# Shaping a minibinder against a restriction enzyme domain protein

The target is a protein from the Parcubacteria group that contains a type I restriction enzyme R protein N-terminal domain. Its binding site is mostly helical, mixing hydrophobic and charged side chains, with strands and loops alongside.

Target sequence, possibly one domain of the protein: MQSKDISFSKELIKGKITEIIFEQMFRKSRQFTILHFGYEYTLPELAQYQDLLAKKGILDNIRHSPDFILISQDKTKVYFVEVKYRTDINEKEVLKIAKNLVDEGWRSPWLFMASPKGFFFEPCHTIIKNGGKIGVLYSTSIDTKTQTEYSNLLNEFMSSSKK

The starting binder has 63 residues, forming an N-terminal loop and two helices: NDDYGDYDEDELTPQEKKLEKIVDKLMRKILKIGEKNGISLKSVLKIFKYLEKVSVLIFKFLN

Predicted starting complex, target first:
Amino acid sequence: MQSKDISFSKELIKGKITEIIFEQMFRKSRQFTILHFGYEYTLPELAQYQDLLAKKGILDNIRHSPDFILISQDKTKVYFVEVKYRTDINEKEVLKIAKNLVDEGWRSPWLFMASPKGFFFEPCHTIIKNGGKIGVLYSTSIDTKTQTEYSNLLNEFMSSSKK
Amino acid sequence: NDDYGDYDEDELTPQEKKLEKIVDKLMRKILKIGEKNGISLKSVLKIFKYLEKVSVLIFKFLN
């Protein structure tokens, strides 16, 4: 039994749990339409937004599929969102992640980071301008009660020693 | 450790990419079933943690 195989499997599950927490929390807000790339169900749903997505260049020149596409309630804004979990948020690492997402050709890249201390969400260009600092998820986007509920739930499954 | 996502996704081995797709598909199916049957998100996530052991076994098979 190679410890690398066990570690990859554990980190994969943690990453997928984080993505589900992100999706469910943002759905509860009812302020966004959420599309997950690779869901067969989601591809038919994309057809109804085809004109908007074409205008924003989402279907052009992306080297990697985003984890999620968010569409604002008024359908004027489109966000390409990458979701990451980190036990400790390191500014140098966050800067590198944001630069890589911009370099991959995403037109409106946003980074969502979850940690034991809560949720962080900013445009990658803002993160780069601020040297890798990533701001907290605003309570005007997702209210504080909802953020606390989902953060507590996520932390329950991310800690190895506290169940 | 919590360094998933430090990897460039293009650097994953073919077996790692295959495991990722299998796990994603399973978790999406379980989530959908839970929503249809009114199962709490907490209970669904408990099932996902159980999948850690299953995913290790699947990964050993793929290697």

Structures and binding outcomes here are all computed, and none was measured in a lab. Each round alters the parent, the best design so far. Residues belong to the binder unless marked as the target's.

## Round 1: L19F, F48Y, V56P, F59K

Leu19 in helix 1 touches target Phe8 and Leu12. In helix 2, Phe48 meets target Ile17 and Ile20, Val56 target Ile6, and Phe59 target Asp5 and Phe8. True or false: this variant is predicted to bind less tightly than the parent?

False; predicted binding is roughly equal, and the parent stays. Phe19 and Pro56 both reach target Ser9, Tyr48 keeps the same partners, and Lys59 forms a salt bridge with target Asp5. Leu45 and Lys46 lose target Phe157, perhaps offsetting those gains.

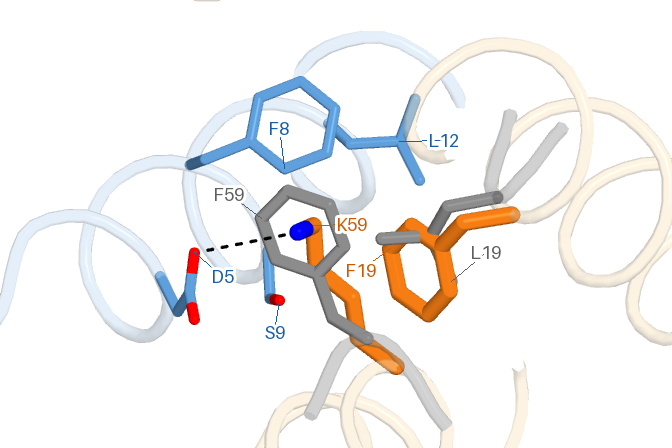
L19F and F59K, with old side chains gray, new ones orange, and target Asp5, Phe8, Ser9 and Leu12 blue. In every panel, a dashed line is a polar contact in that particular model; some don't hold up in repeat predictions, and the text doesn't count them.

## Round 2: D3E, D10E, L45Y, K46P

In the loop, Asp3 lies near the like-charged target Glu11, while Asp10 has no steady partner. In helix 2, Leu45 touches target Ile17, Leu153 and Phe157, sharing the last with Lys46. What are these changes likely to do to binding?

Likely diminish it greatly: the prediction cannot place the binder reliably. Tyrosine may crowd the hydrophobic patch, or proline may distort this stretch of helix.

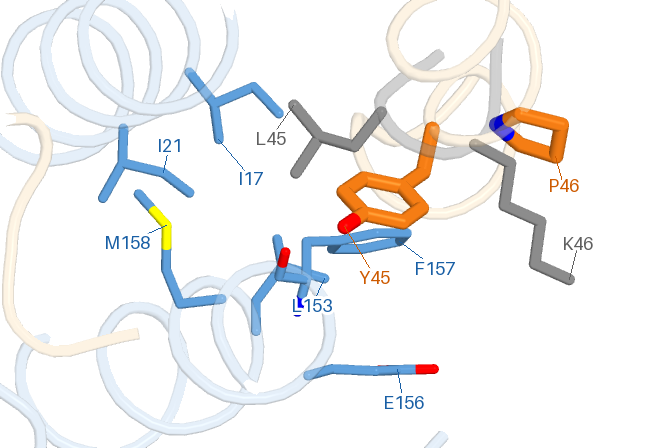
L45Y and K46P overlaid on the parent's pose, near target Ile17, Leu153 and Phe157.

## Round 3: Y4F, F59I

Loop residue Tyr4 rests against target Gly15, and Phe59 against target Asp5 and Phe8. Is this pair expected to enhance or reduce affinity?

It is expected to reduce it. Ile59 keeps the same partners and Asn63 gains a hydrogen bond to target Asp5, but Phe4 only grazes target Ser7 and Glu11. The missing hydroxyl may have helped position the loop.

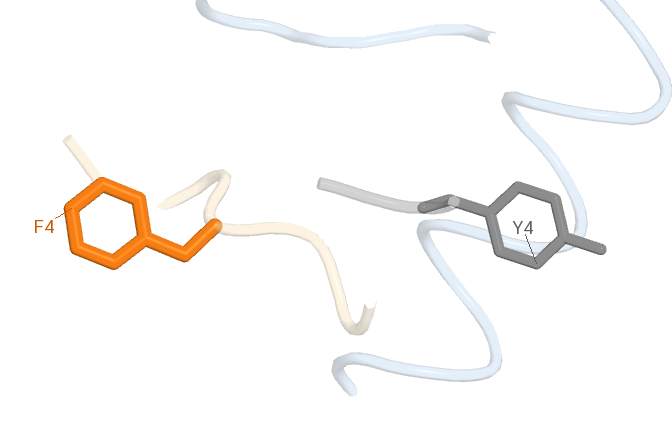
Y4F, with the parent overlaid on the new pose.

## Round 4: E20D

Glu20 in helix 1 touches target Leu12 and forms a salt bridge with target Lys16. Does the variant hold on more tightly?

Seemingly not; its predicted grip loosens sharply, leaving no dependable placement. Aspartate keeps the charge but is one carbon shorter, so reach may matter in this particular parent.

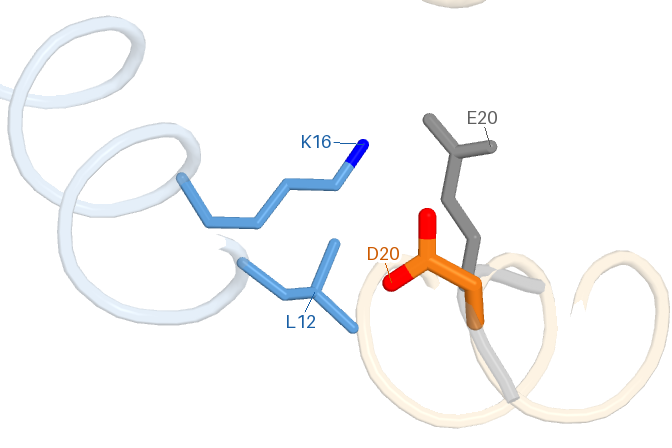
E20D overlaid on the parent's pose, near target Leu12 and Lys16.

## Round 5: D3L, E16L, L19I, N63R

Asp3 neighbors target Glu11, Glu16 and Leu19 in helix 1 share target Phe8, and terminal Asn63 skims target Asp5. Are these changes a help, a hindrance, or neither?

A major hindrance to predicted binding, with the binder's position left uncertain. Branching near the backbone may make Ile19 a poor fit, though any of the four could be responsible.

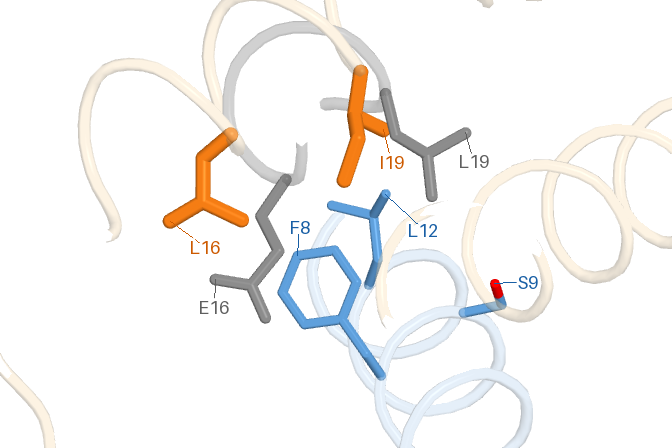
E16L and L19I overlaid on the parent's pose, near target Phe8, Ser9 and Leu12.

## Round 6: E16I, L45V

Glu16 leans on target Phe8, and Leu45 on target Ile17, Leu153 and Phe157. True or false: this variant is predicted to bind less tightly?

True, far less, and no reliable complex emerges. Both newcomers are beta-branched, which may strain their helices, and valine may fall short of the hydrophobic patch.

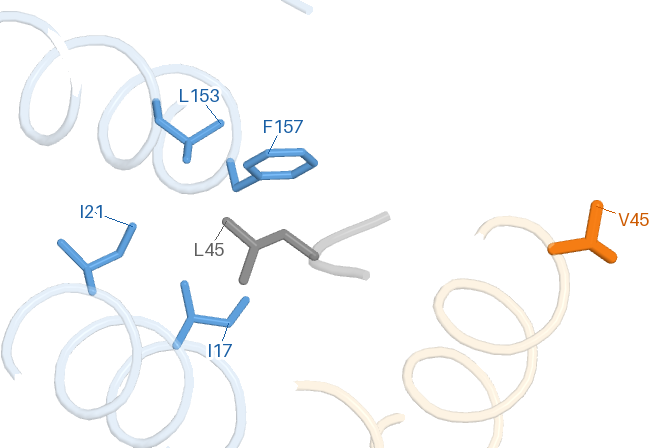
L45V overlaid on the parent's pose, near target Ile17, Ile21, Leu153 and Phe157.

## Round 7: L41R, E52K

In helix 2, Leu41 sits among target Gln24, Tyr150 and Leu153, while Glu52 meets target Lys10 and Ile13. What is this pair likely to do to binding?

Likely diminish it severely; the model settles on no trustworthy arrangement. Arginine may bring charge into a largely nonpolar spot, and Lys52 may repel target Lys10.

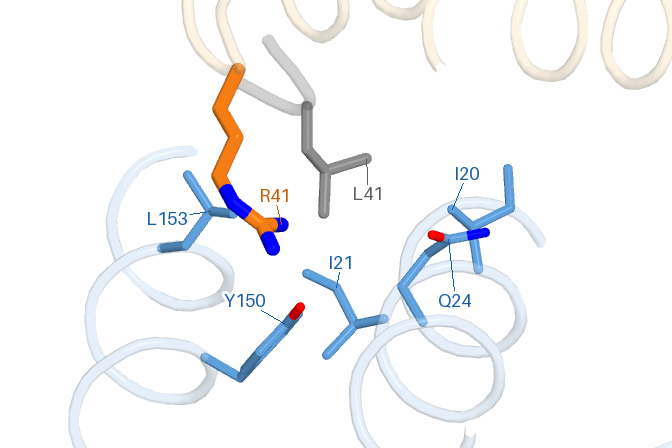
L41R overlaid on the parent's pose, near target Gln24, Tyr150 and Leu153.

## Round 8: K42F, E52D

Lys42 in helix 2 touches target Leu153 and Phe157 and pairs with target Glu156. Glu52 lies against target Lys10 and Ile13. Should we expect enhanced or reduced affinity?

Expect it to be much reduced, with the binding geometry unresolved. Phenylalanine cannot keep the salt bridge, and Asp52 may be too short.

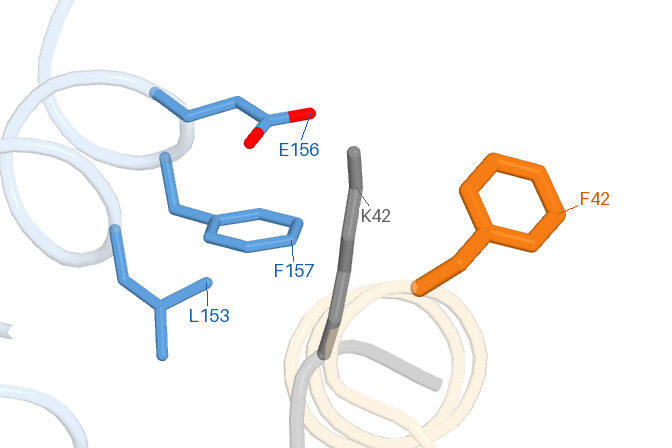
K42F overlaid on the parent's pose, near target Leu153, Glu156 and Phe157.

## Round 9: D2W, S55H

Loop residue Asp2 hydrogen-bonds to target Thr87, and Ser55 in helix 2 brushes target Ser9 and Ile13. Does this variant hold on more tightly?

Seemingly not; its modelled grip is far looser and its placement doubtful. Either site may lack room for a bulky ring.

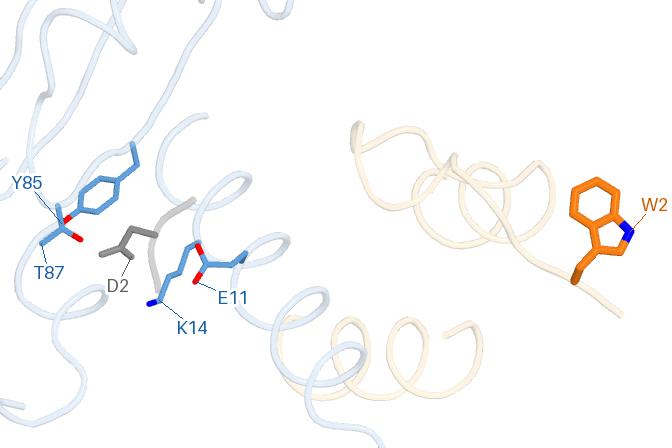
D2W overlaid on the parent's pose, near target Glu11, Lys14, Tyr85 and Thr87.

## Round 10: L19F

Leu19 lies against target Phe8 and Leu12. What is the verdict on phenylalanine alone: help, hindrance, or neither?

A help to predicted binding, and this becomes the parent. Phe19 keeps those partners and adds target Ser9, so its broader ring probably covers the surface better. Elsewhere, Tyr4 gains target Lys14 and Tyr85 and Lys49 bonds to target Ser160, although Val23 and Leu45 lose some packing. The companion changes in round 1 apparently masked this benefit.

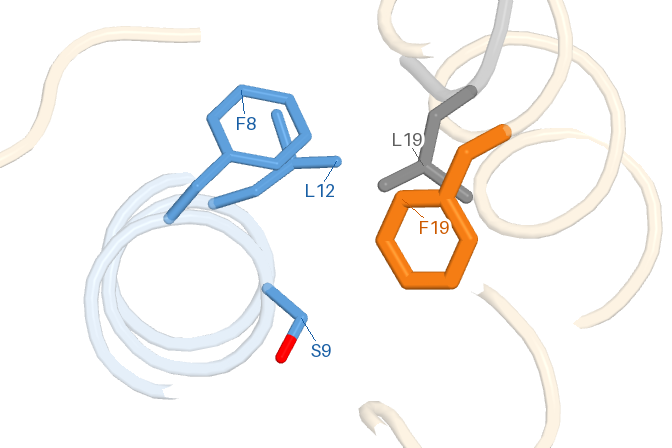
L19F beside target Phe8, Ser9 and Leu12.

## Round 11: E52I, S55E

Glu52 now touches target Lys10, Ile13 and Phe157 and hydrogen-bonds to target Ser161, while Ser55 bonds to target Ser9. True or false: this variant is predicted to bind less tightly?

True, by a wide margin, and it finds no convincing fit. Isoleucine removes a negative charge beside target lysines, and glutamate may be too large for serine's place.

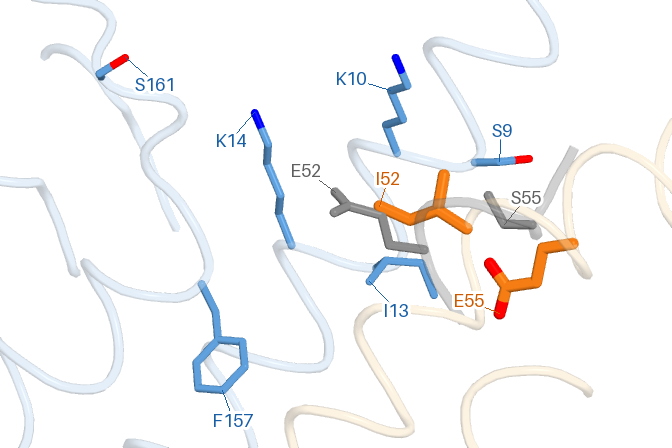
E52I and S55E beside target Ser9, Lys10, Ile13 and Ser161.

## Round 12: D3Y, E9Y, K49V, F59Y

In the loop, Asp3 grazes target Glu11 and Arg86, and Glu9 has no steady partner. Lys49 in helix 2 hydrogen-bonds to target Phe157, Ser160 and Ser161, while Phe59 meets target Asp5 and Phe8. What is the likely effect on binding?

The prediction is enhancement, and all four changes carry forward. Tyr3 rests on target Arg86, Tyr9 skims target Tyr39, and Tyr59 keeps the same partners. Val49 still touches target Phe157 and Ser160, without the hydrogen bonds. Asn1 and Asp2 gain bonds to the backbone of target Asp88 and Thr87, respectively. A less acidic, better anchored loop may explain the gain, but no single change can be credited.

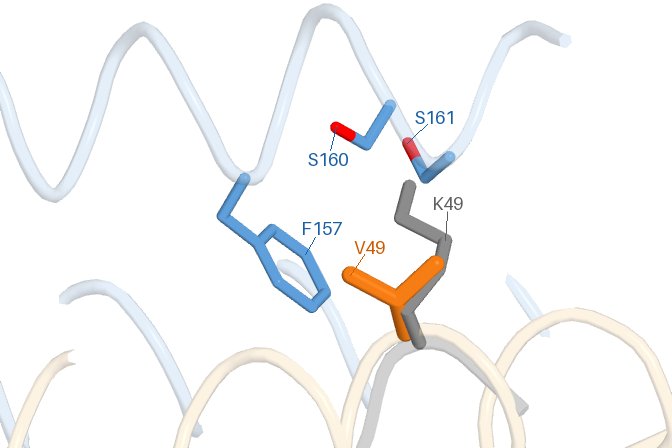
K49V beside target Phe157, Ser160 and Ser161.

## Round 13: Y3W, Y4H, G5N, V49W

Tyr3 touches target Arg86, and Tyr4 nestles among target Glu11, Lys14, Tyr85 and Met158. Gly5 brushes target Gly15 and Lys84, and Val49 meets target Phe157 and Ser160. Is affinity expected to rise or fall?

It is expected to fall. Trp3 takes over Tyr4's partners, leaving His4 scarcely engaged. Asn5 bonds to target Val83 and Trp49 keeps the same neighbors, but the backbone bonds to target Thr87 and Asp88 vanish. The loop seems to have slipped out of register.

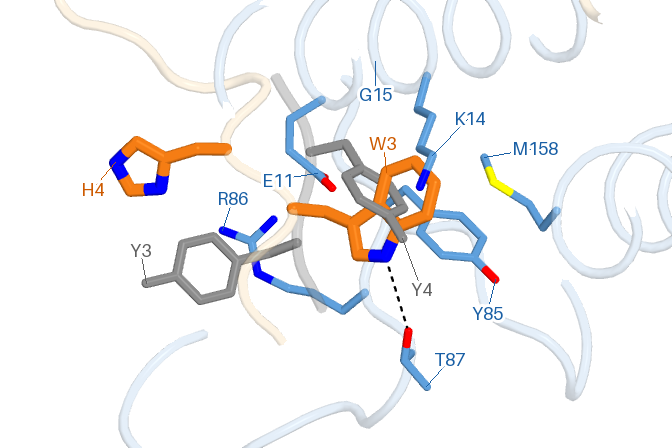
Y3W and Y4H beside target Glu11, Lys14, Tyr85, Arg86 and Met158.

## Round 14: Y4M, Y7V, L12I, K25R

Tyr4 occupies its niche by target Tyr85. Further along the loop, Tyr7 hydrogen-bonds to target Glu11 and, like Leu12, touches target Phe8. Lys25 in helix 1 skims target Glu40. Does this variant hold on more tightly?

Seemingly not; its predicted grip loosens. Met4 trades the niche for a backbone hydrogen bond with target Arg86, Val7 loses target Glu11, and Ile12 and Arg25 make little contact. Bonds to target Thr87 and Asp88 disappear again, suggesting that the tyrosines help seat the loop.

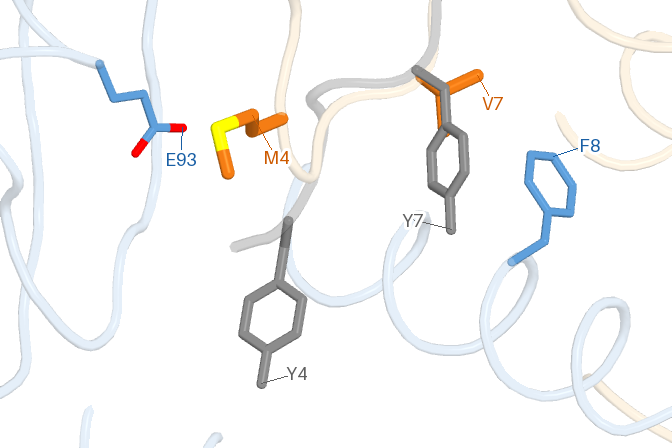
Y4M and Y7V near target Phe8 and Glu93, with the parent overlaid on the new pose.

## Round 15: L12K, F48R, V56I, K60P

Binder Leu12 touches target Phe8, and Phe48 target Ile17. Late in helix 2, Val56 meets target Met1 and Ile6, sharing the former with Lys60. Help, hindrance, or neither?

A large hindrance to computed binding, with no credible bound arrangement. Charges at 12 and 48 probably suit their hydrophobic partners poorly, and Pro60 may fray the helix.

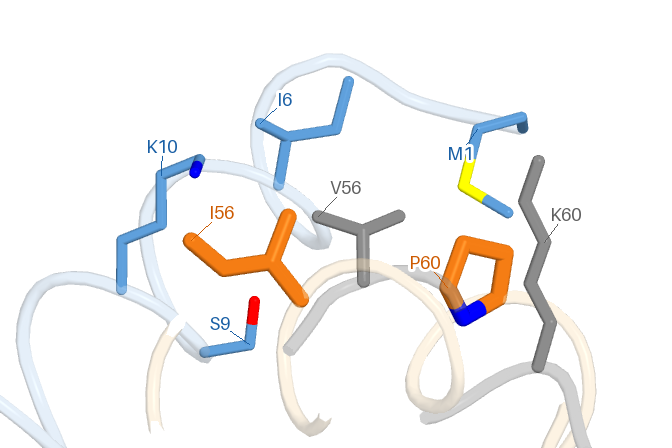
V56I and K60P overlaid on the parent's pose, near target Met1, Ile6, Ser9 and Lys10.

## Round 16: E20D, V56P

Glu20 touches target Leu12 and pairs with target Lys16, while Val56 meets target Met1 and Ile6. True or false: this variant is predicted to bind less tightly?

False; it is predicted to bind more tightly and becomes the parent. Asp20 keeps the salt bridge, and Pro56 adds target Lys10. Val23 gains target Lys16 and Glu52 regains target Phe157, though Asn1 releases target Asp88. E20D alone fared badly in round 4, so proline or the changes adopted since may seat the helices to suit a shorter acid.

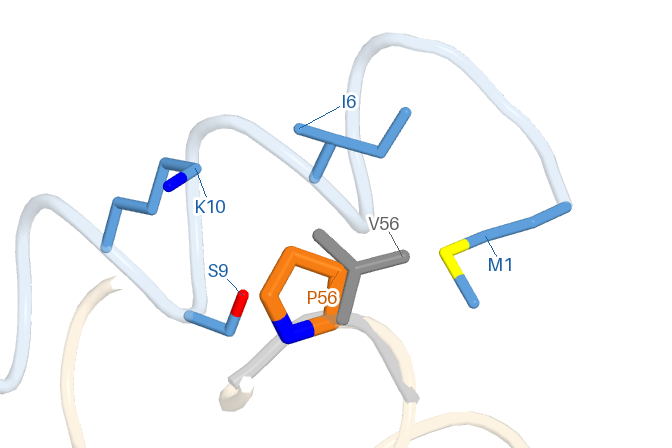
V56P beside target Met1, Ile6, Ser9 and Lys10.

## Round 17: E16D, F19M, L41F, K60G

Glu16 touches target Phe8, Phe19 target Ser9 and Leu12, and Lys60 target Met1. Leu41 meets target Gln24, Tyr150 and Leu153. What are these changes likely to do to binding?

They are predicted to diminish it. Asp16 keeps its partner and Phe41 adds target Ile20 and Ile21, but Met19 touches only target Phe8, and Gly60 disengages. The loop also loses hydrogen bonds to target Lys14, Lys84 and Tyr85. These losses probably outweigh the added packing.

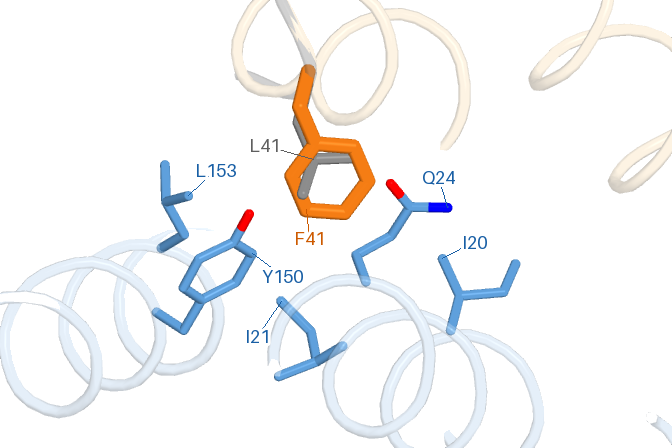
L41F beside target Ile20, Ile21, Gln24, Tyr150 and Leu153.

## The resulting design: D3Y, E9Y, L19F, E20D, K49V, V56P, F59Y

The best design comes from round 16, with a confidently modelled interface and far better predicted binding than the start: NDYYGDYDYDELTPQEKKFDKIVDKLMRKILKIGEKNGISLKSVLKIFVYLEKVSPLIYKFLN

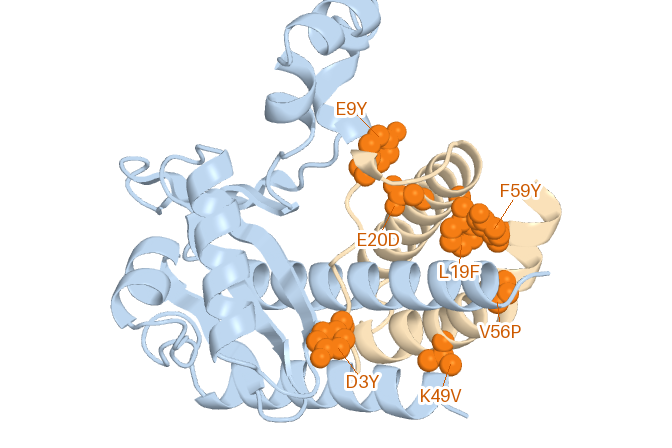
The whole final complex, with the target pale blue, the binder pale orange and changed side chains as orange spheres.

## What this target wants

The predictions favor a loop lying along target Lys84 to Thr87, held by backbone hydrogen bonds, Asp6's salt bridges and tyrosines at 4 and 7. On the helices, they favor an aromatic ring at 19 and hydrophobic side chains at 41, 45 and 48, facing the patch around target Ile17 and Leu153.

Complementary charges surround this core: acids at 20 and 24 for target Lys16, Glu52 for target Lys10 and Lys14, and Lys42 for target Glu156. A small, polar Ser55 suits target Ser9.

The predictions disfavor variants that put charge on hydrophobic contacts, replace Tyr4, Leu45 or Glu52, or add proline at 46 or 60, although all that evidence comes from combined changes. Context matters too: proline is accommodated at 56, and Asp20 is favored only in the company of other changes.